User: A loop tyrosine is the landmark of this site on the CHRD domain-containing protein from Vulcanimicrobiota bacterium.

The target sequence is: MKLNAQNGSGENGSATLTDGNGGVTVVISLTGAPASAQPAHIHDGTCADLKGVAYALKDVVNGSSTTSVPGTTVAALMAKPYAINVHESAANLGKYVACGELTASSSM

The starting binder, a nanobody, is: ELQLVESGGGLVQAGGSLTVSCAASGDISNVPLMGWSRQAPGKERELVAEILDGGYTTYADTVKGRFTISRDNAKNTLYLQMNSLKPEDTAMYYCLALEKGGPYGGLLHWGQGTQVTVSG

Here is the predicted structure of the unmutated complex.
């Protein structure tokens, strides 16, 4: 699935979601990302209307993050609107840098 | 505007425990993400603990098993219980709240911080 740059960040890429190990493995890969850590979450909603935070993901470091999210499946995550959102930094969580909607059909 | 005030920091010996508190000026029961970050001298600010919608908590690997975040909605207060403290935990600890903002950003609030110093 595609992650698109937000707020002029220049950070674009993809995420892959794979069932296994009692949950879902989420792999984020971004280009244009800094070496510093960037927090990431799965939010309820869409990139245009991000709502509550449903799951925490590992920080994106050097454009890469891999997270094992327990207690869910790819099917469950596709059953309602969710988005992966990457924040600029721990100091500036309010600035979003990359986002992608999990229900984007062409990425499946 | 939501105001956040930290308290409870201080000097603690290594192996000790400390609870820091964050008092909010308004209702926190519907804030989708609250948490604690810390900044040691010469280091970047680091997310230490988060409490999410539904009460899920997450922790940085460096503090997992030692720190516990909690929220008391009746008192509009966020807590961080810190056990088995190490000198490496020495930092300014900041409370944060991320409210829903516009479609491309959230409204981030934080306090002025409370200093935790671990000697030993």
């Amino acid at each position: 699935m595609k992650l698109n740059a937000q707020n002029g960040s220049g950070e674009n890429g993809s995420a892959t979601l794979t069932d296994g190990n009692g949950g879902v493995t989420v792999v984020i890969s971004l280009t244009g990302a800094p070496a510093s850590a960037q927090p990431a979450h799965i939010h309820d909603g869409t990139c245009a209307d991000l709502k509550g935070v449903a799951y925490a993901l590992k920080d994106v470091v050097n454009g890469s993050s891999t997270t094992s999210v327990p207690g869910t499946t790819v099917a469950a995550l596709m059953a309602k609107p969710y988005a992966i959102n990457v924040h600029e930094s721990a100091a500036n969580l309010g600035k979003y840098v990359a986002c992608g909607e999990l229900t984007a059909s062409s990425s499946m | 505007e939501l105001q956040l005030v930290e308290s409870g920091g201080g000097l603690v010996q290594a192996g000790g425990s400390l609870t820091v508190s964050c008092a909010a000026s308004g209702d926190i029961s519907n804030v989708p993400l609250m948490g604690w970050s810390r900044q040691a001298p010469g280091k970047e600010r680091e997310l230490v603990a988060e409490i999410l919608d539904g009460g899920y908590t997450t922790y940085a690997d460096t503090v997992k098993g030692r720190f516990t975040i909690s929220r008391d909605n009746a008192k509009n207060t966020l807590y961080l219980q810190m056990n088995s403290l190490k000198p490496e935990d020495t930092a300014m600890y900041y409370c944060l709240a991320l409210e829903k903002g516009g479609p491309y950003g959230g409204l981030l609030h934080w306090g002025q911080g409370t200093q935790v110093t671990v000697s030993g």

How should I read the comparisons?

Reply: All structures and binding changes are computed, reflecting how a model judges each variant's interface, and none is measured. Numbering is sequential along each chain, with no antibody scheme.

User: How does leucine in place of the binder's Gly105, in CDR3, rank against the start?

Reply: Above it in predicted binding, so it is carried forward. The start has no reliable placement on the target, whereas this variant settles with Leu105 grazing the target's Asn7, Gly94 and Tyr96, that loop tyrosine. Such light contact explains little, though replacing a flexible glycine may steady CDR3.

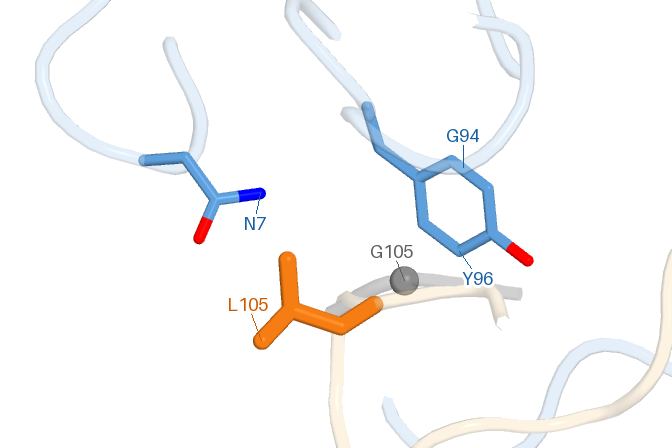
Leucine (orange) in place of the binder's Gly105 (gray), with target residues Asn7, Gly94 and Tyr96 (blue). The close-ups each come from a single predicted structure, whose polar contacts are dashed; the text follows the consensus of the predictions, so the two can differ.

User: What effect does glutamate in place of the neighbouring Gly106 have on affinity?

Reply: A strongly negative one is predicted, so glycine stays. Its backbone hydrogen-bonds to the target's Gly94 backbone and to Tyr96, while the glutamate variant has no dependable bound arrangement. So close an approach probably leaves little room for a side chain.

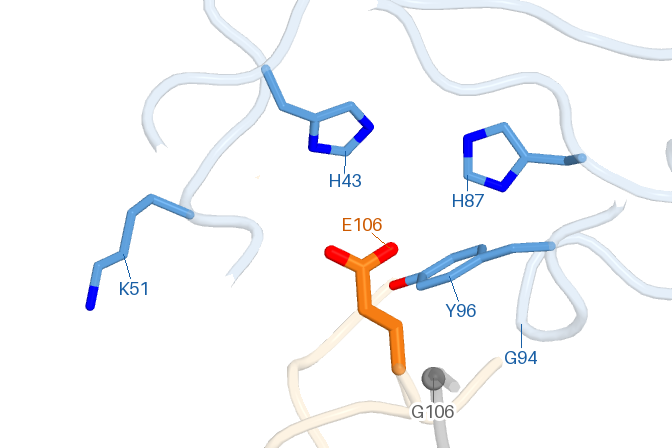
Glutamate in place of Gly106, with the target's His87, Gly94 and Tyr96.

User: What happens to affinity with leucine in place of Pro32, in CDR1?

Reply: Predicted affinity rises, and Leu32 is kept. Like proline, it rests against the target's Lys51 and shares a backbone hydrogen bond with Val53. It also reaches the target's Leu50, a hydrophobic contact that plausibly explains the gain.

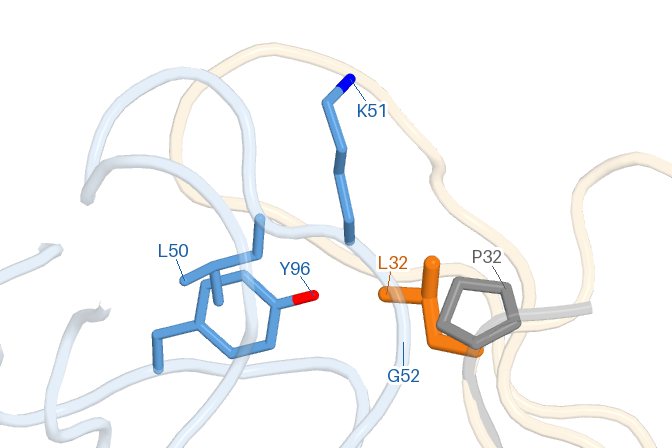
Leucine in place of Pro32, with the target's Leu50 and Lys51.

User: Is the binder stronger or weaker with methionine in place of Leu32 and lysine in place of Gly106?

Reply: Much weaker in the prediction, and neither is kept. Leu32's packing and Gly106's hydrogen bonds give way to an uncertain placement. The glutamate result makes position 106 suspect, but neither of these substitutions is tested alone.

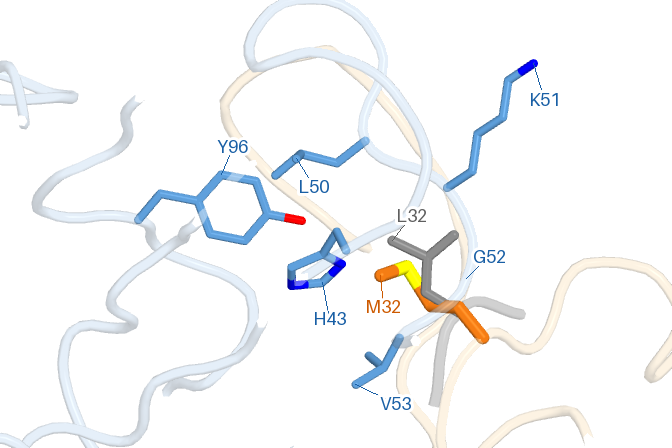
Methionine in place of Leu32, with the target's Leu50, Lys51 and Val53.

User: Where does tryptophan in place of Leu98, in CDR3, rank against the best design so far?

Reply: Far below it in predicted binding, so leucine stays. Leu98 lies against the target's Leu93, and with tryptophan no convincing complex emerges. The large ring may not fit there.

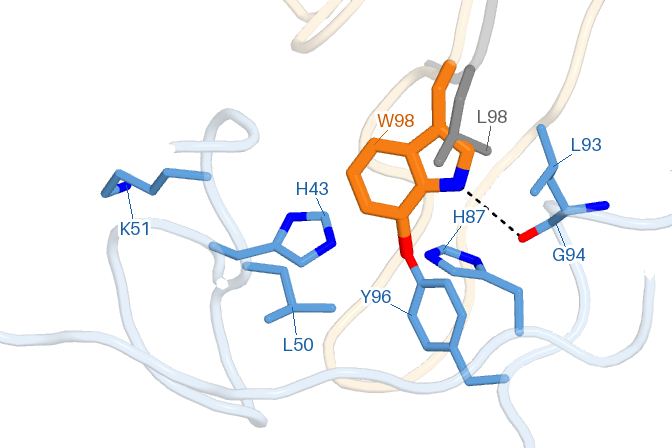
Tryptophan in place of Leu98, with the target's His87, Leu93 and Tyr96.

User: Is the effect of valine in place of Leu108, in CDR3, positive, negative or null?

Reply: About null for predicted affinity, so Leu108 remains. Leucine touches the target's Asn92 and Leu93, and the shorter valine only Leu93, suggesting that the Asn92 contact adds little.

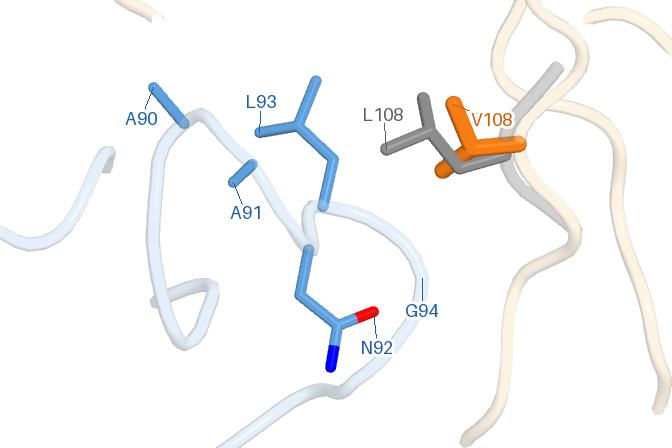
Valine in place of Leu108, with the target's Asn92 and Leu93.

User: How does affinity respond to isoleucine in place of Thr58, in CDR2?

Reply: It is predicted to fall, so threonine stays. Both side chains sit against the target's Ala56, so the contacts don't explain the loss. Threonine's hydroxyl may suit a partly exposed spot.

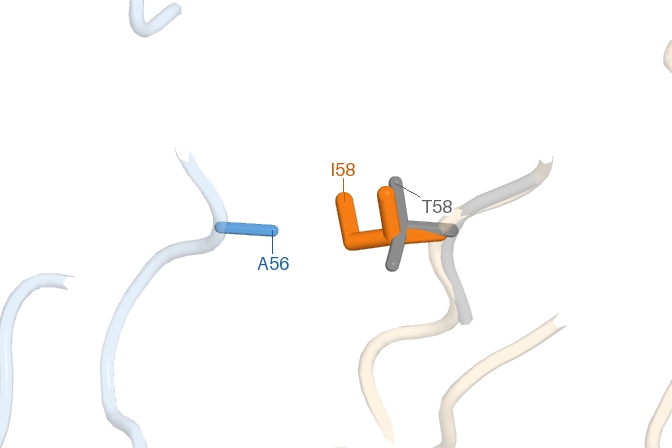
Isoleucine in place of Thr58, with the target's Ala56.

User: Would lysine in place of the binder's Asp53, in CDR2, make it stronger or weaker?

Reply: Neither, as modelled, and aspartate remains. Lysine turns a like-charge encounter with the target's Asp44 into a salt bridge and keeps the backbone bond to the target's Val53. However, it loses contact with the target's Gly52 and nears the positive Lys80, which may cancel the benefit.

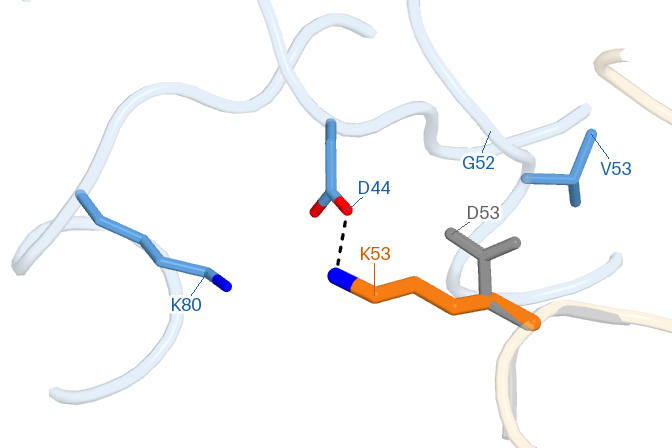
Lysine in place of Asp53, with the target's Asp44, Gly52, Val53 and Lys80.

User: How does threonine in place of Asp53 rank?

Reply: Level with the best design so far in predicted binding, and it isn't adopted. Threonine removes the like-charge pairing and adds a hydrogen bond to the target's Val53 backbone, but it too gives up the packing against Gly52, perhaps an even trade.

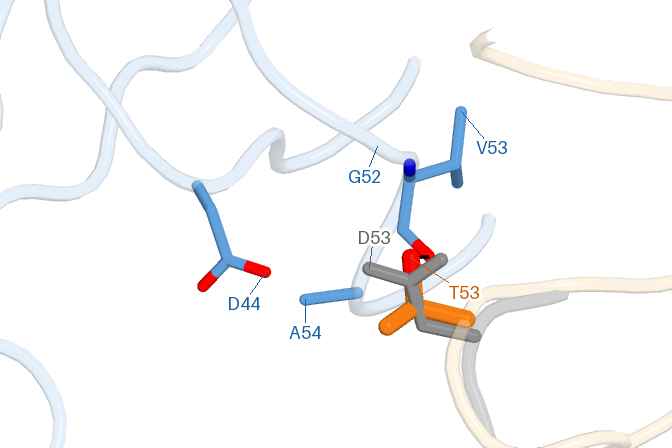
Threonine in place of Asp53, with the target's Asp44, Gly52 and Val53.

User: What is the effect of leucine in place of Tyr104, in CDR3?

Reply: Negative for predicted affinity, so tyrosine stays. It lies against the target's Gln6, Cys47 and Ala48, whereas leucine retains only the backbone hydrogen bond to Asn7. The broad ring seems to span loops that leucine cannot.

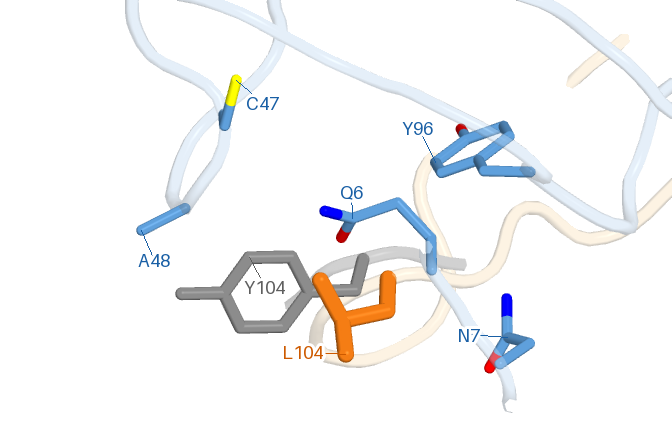
Leucine in place of Tyr104, with the target's Gln6, Asn7, Cys47 and Ala48.

User: What happens with serine in place of the binder's Leu105?

Reply: Predicted affinity holds steady, and Leu105 remains. Serine still brushes the target's Gly94 and Tyr96, though not Asn7, and the binder's Gly106 loses its bond to Tyr96. Hydrophobic bulk appears unnecessary here.

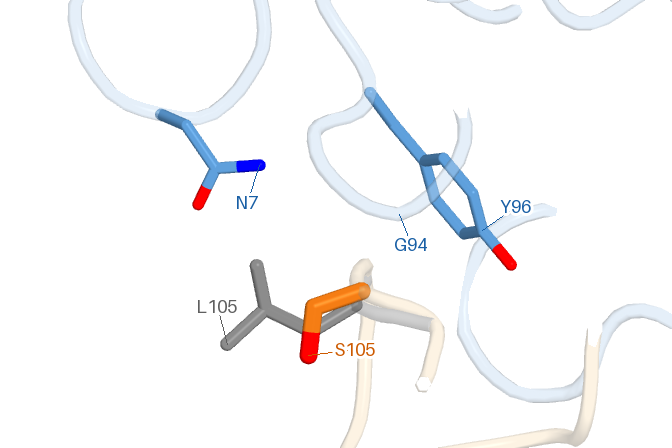
Serine in place of Leu105, with the target's Asn7, Gly94 and Tyr96.

User: Does valine in place of the binder's Leu96, in CDR3, strengthen or weaken binding?

Reply: Predicted binding is comparable, so leucine remains. Valine loses leucine's contact with the target's Leu93, and the binder's Leu47 parts from the target's Pro39. Other binder residues around Leu93 may make up for this.

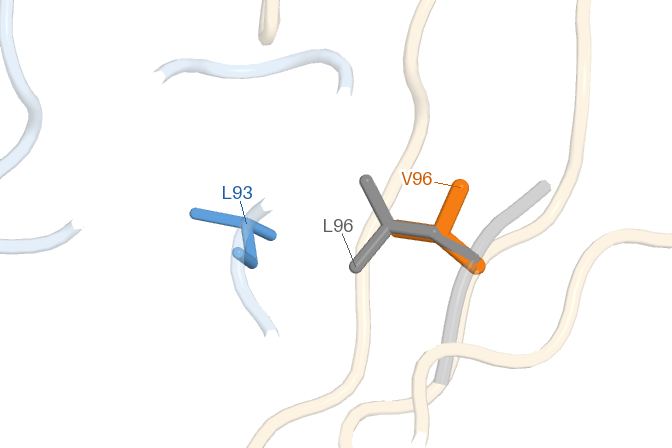
Valine in place of the binder's Leu96, with the target's Leu93.

User: Where does histidine in place of the binder's Leu108 rank?

Reply: Above the best design so far in predicted binding, so it is carried forward. Leucine only leaned on the target's Asn92 and Leu93, while histidine nestles against Ala91 and Leu93 and hydrogen-bonds to both backbones. A polar ring probably suits a loop that offers backbone groups alongside hydrophobic side chains.

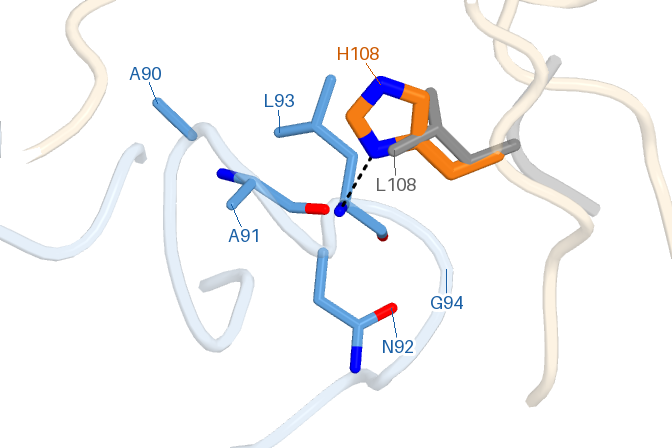
Histidine in place of Leu108, with the target's Ala91, Asn92 and Leu93.

User: Is phenylalanine in place of the binder's Leu52, in CDR2, positive, negative or null for affinity?

Reply: Negative, as computed, so leucine stays. Packing shifts from the target's Val53 and Tyr55 to Val53 and Ala56. The binder's Glu50 gains contact with the target's His41, but the binder's Asp53 loses its Gly52 contact and its backbone bond to Val53. The ring may push CDR2 out of position.

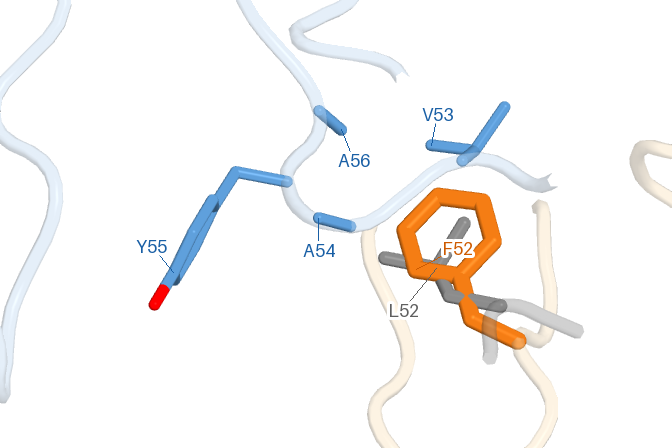
Phenylalanine in place of Leu52, with the target's Val53, Tyr55 and Ala56.

User: What does glutamine in place of the binder's Gly106 do to affinity?

Reply: Predicted affinity falls sharply, so glycine stays. Glutamine reaches the target's Leu50 and Tyr96 but forfeits the backbone bond to Gly94. The binder's Tyr104 switches its backbone bond from the target's Asn7 to Ala48, and its Glu50 meets the target's His41. The new contacts apparently cannot replace glycine's close fit.

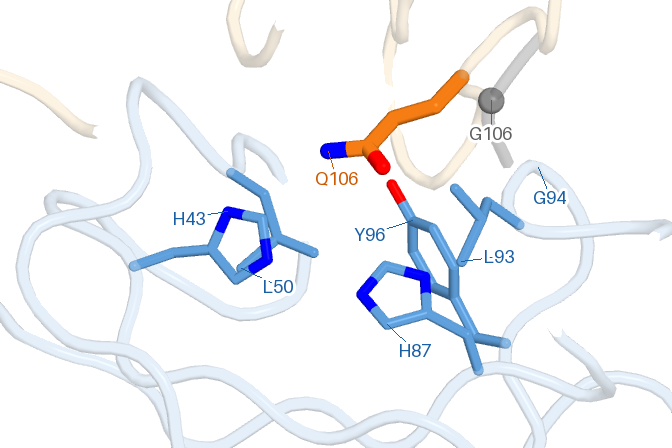
Glutamine in place of Gly106, with the target's Leu50, Gly94 and Tyr96.

User: Is the binder stronger or weaker with threonine in place of Leu105?

Reply: Neither is predicted, and leucine remains. Both just skim the target's Asn7, Gly94 and Tyr96, consistent with a tolerant position.

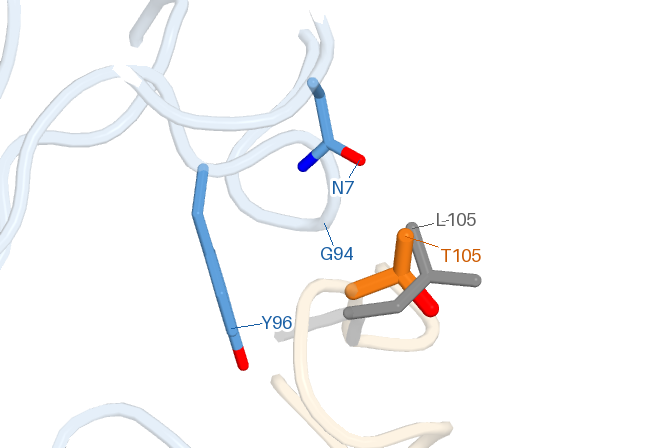
Threonine in place of Leu105, with the target's Asn7, Gly94 and Tyr96.

User: How does a binder with valine in place of Asp53 and tyrosine in place of Leu105 rank?

Reply: Above the best design so far in predicted binding, and both are kept. Valine sheds the like charge near the target's Asp44 while preserving the backbone bond and the packing against the target's Gly52 and Val53. Tyr105 grazes the target's Gly94 and Tyr96 but no longer Asn7. Relieving repulsion without losing Gly52 is a plausible reason, but neither substitution can be credited alone.

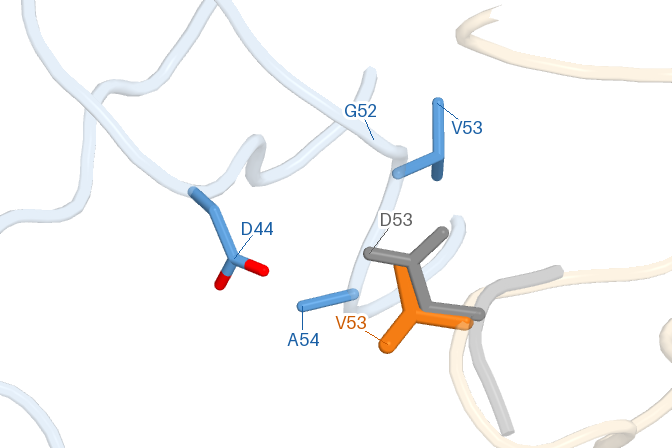
Valine in place of the binder's Asp53, with the target's Asp44, Gly52 and Val53.

User: What effect does threonine in place of the binder's His108 have?

Reply: A strongly negative one on predicted affinity, so histidine stays. Threonine hydrogen-bonds to the target's Leu93 and Gly94 backbones but loses histidine's packing and its bond to Ala91. The binder's Arg45 and Leu96 also leave the target's Ala90 and Leu93, respectively. Hydrogen bonds without packing seem insufficient here.

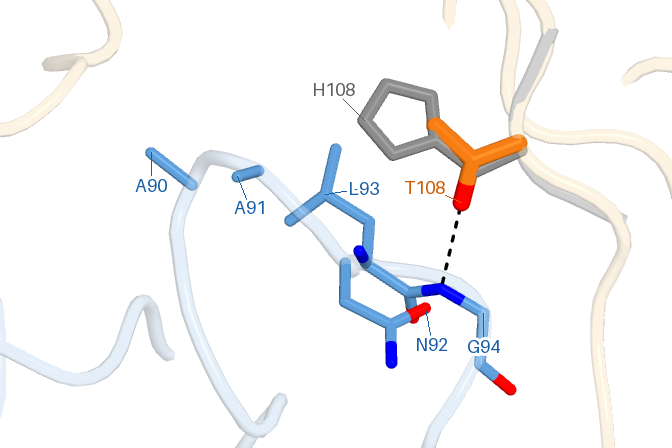
Threonine in place of His108, with the target's Ala91, Leu93 and Gly94.

User: Which design ranks best overall?

Reply: The one carrying Leu32, Val53, Tyr105 and His108. It ranks far above the start in predicted binding, and its interface is modelled with confidence.

Its sequence is: ELQLVESGGGLVQAGGSLTVSCAASGDISNVLLMGWSRQAPGKERELVAEILVGGYTTYADTVKGRFTISRDNAKNTLYLQMNSLKPEDTAMYYCLALEKGGPYYGLHHWGQGTQVTVSG

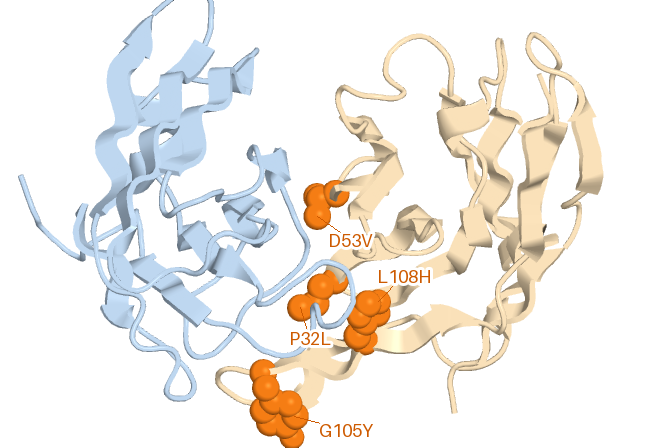
The whole final complex, with the target pale blue, the binder pale orange and side chains that differ from the start as orange spheres.

User: What does this target want from a binder?

Reply: The predictions favor close backbone pairing surrounded by medium-sized hydrophobic side chains. Along the target's Leu50 to Tyr55, that means the binder's Leu32 and Leu52, possibly helped by valine at 53, with threonine nearby at 58. Around the target's Leu93, they favor leucine at binder position 98 and a histidine at 108 that both packs and hydrogen-bonds. CDR3 also does best with tyrosine at 104 and glycine at 106, while 105 accepts varied side chains.

The final model also has salt bridges from the binder's Asp61 and Lys100 to the target's Lys58 and Asp49, respectively, though no variant tests them. In the binder, the predictions argue against glycine at 105, replacing Gly106, aromatic bulk at 52 or 98, isoleucine at 58, leucine at 104 and threonine at 108.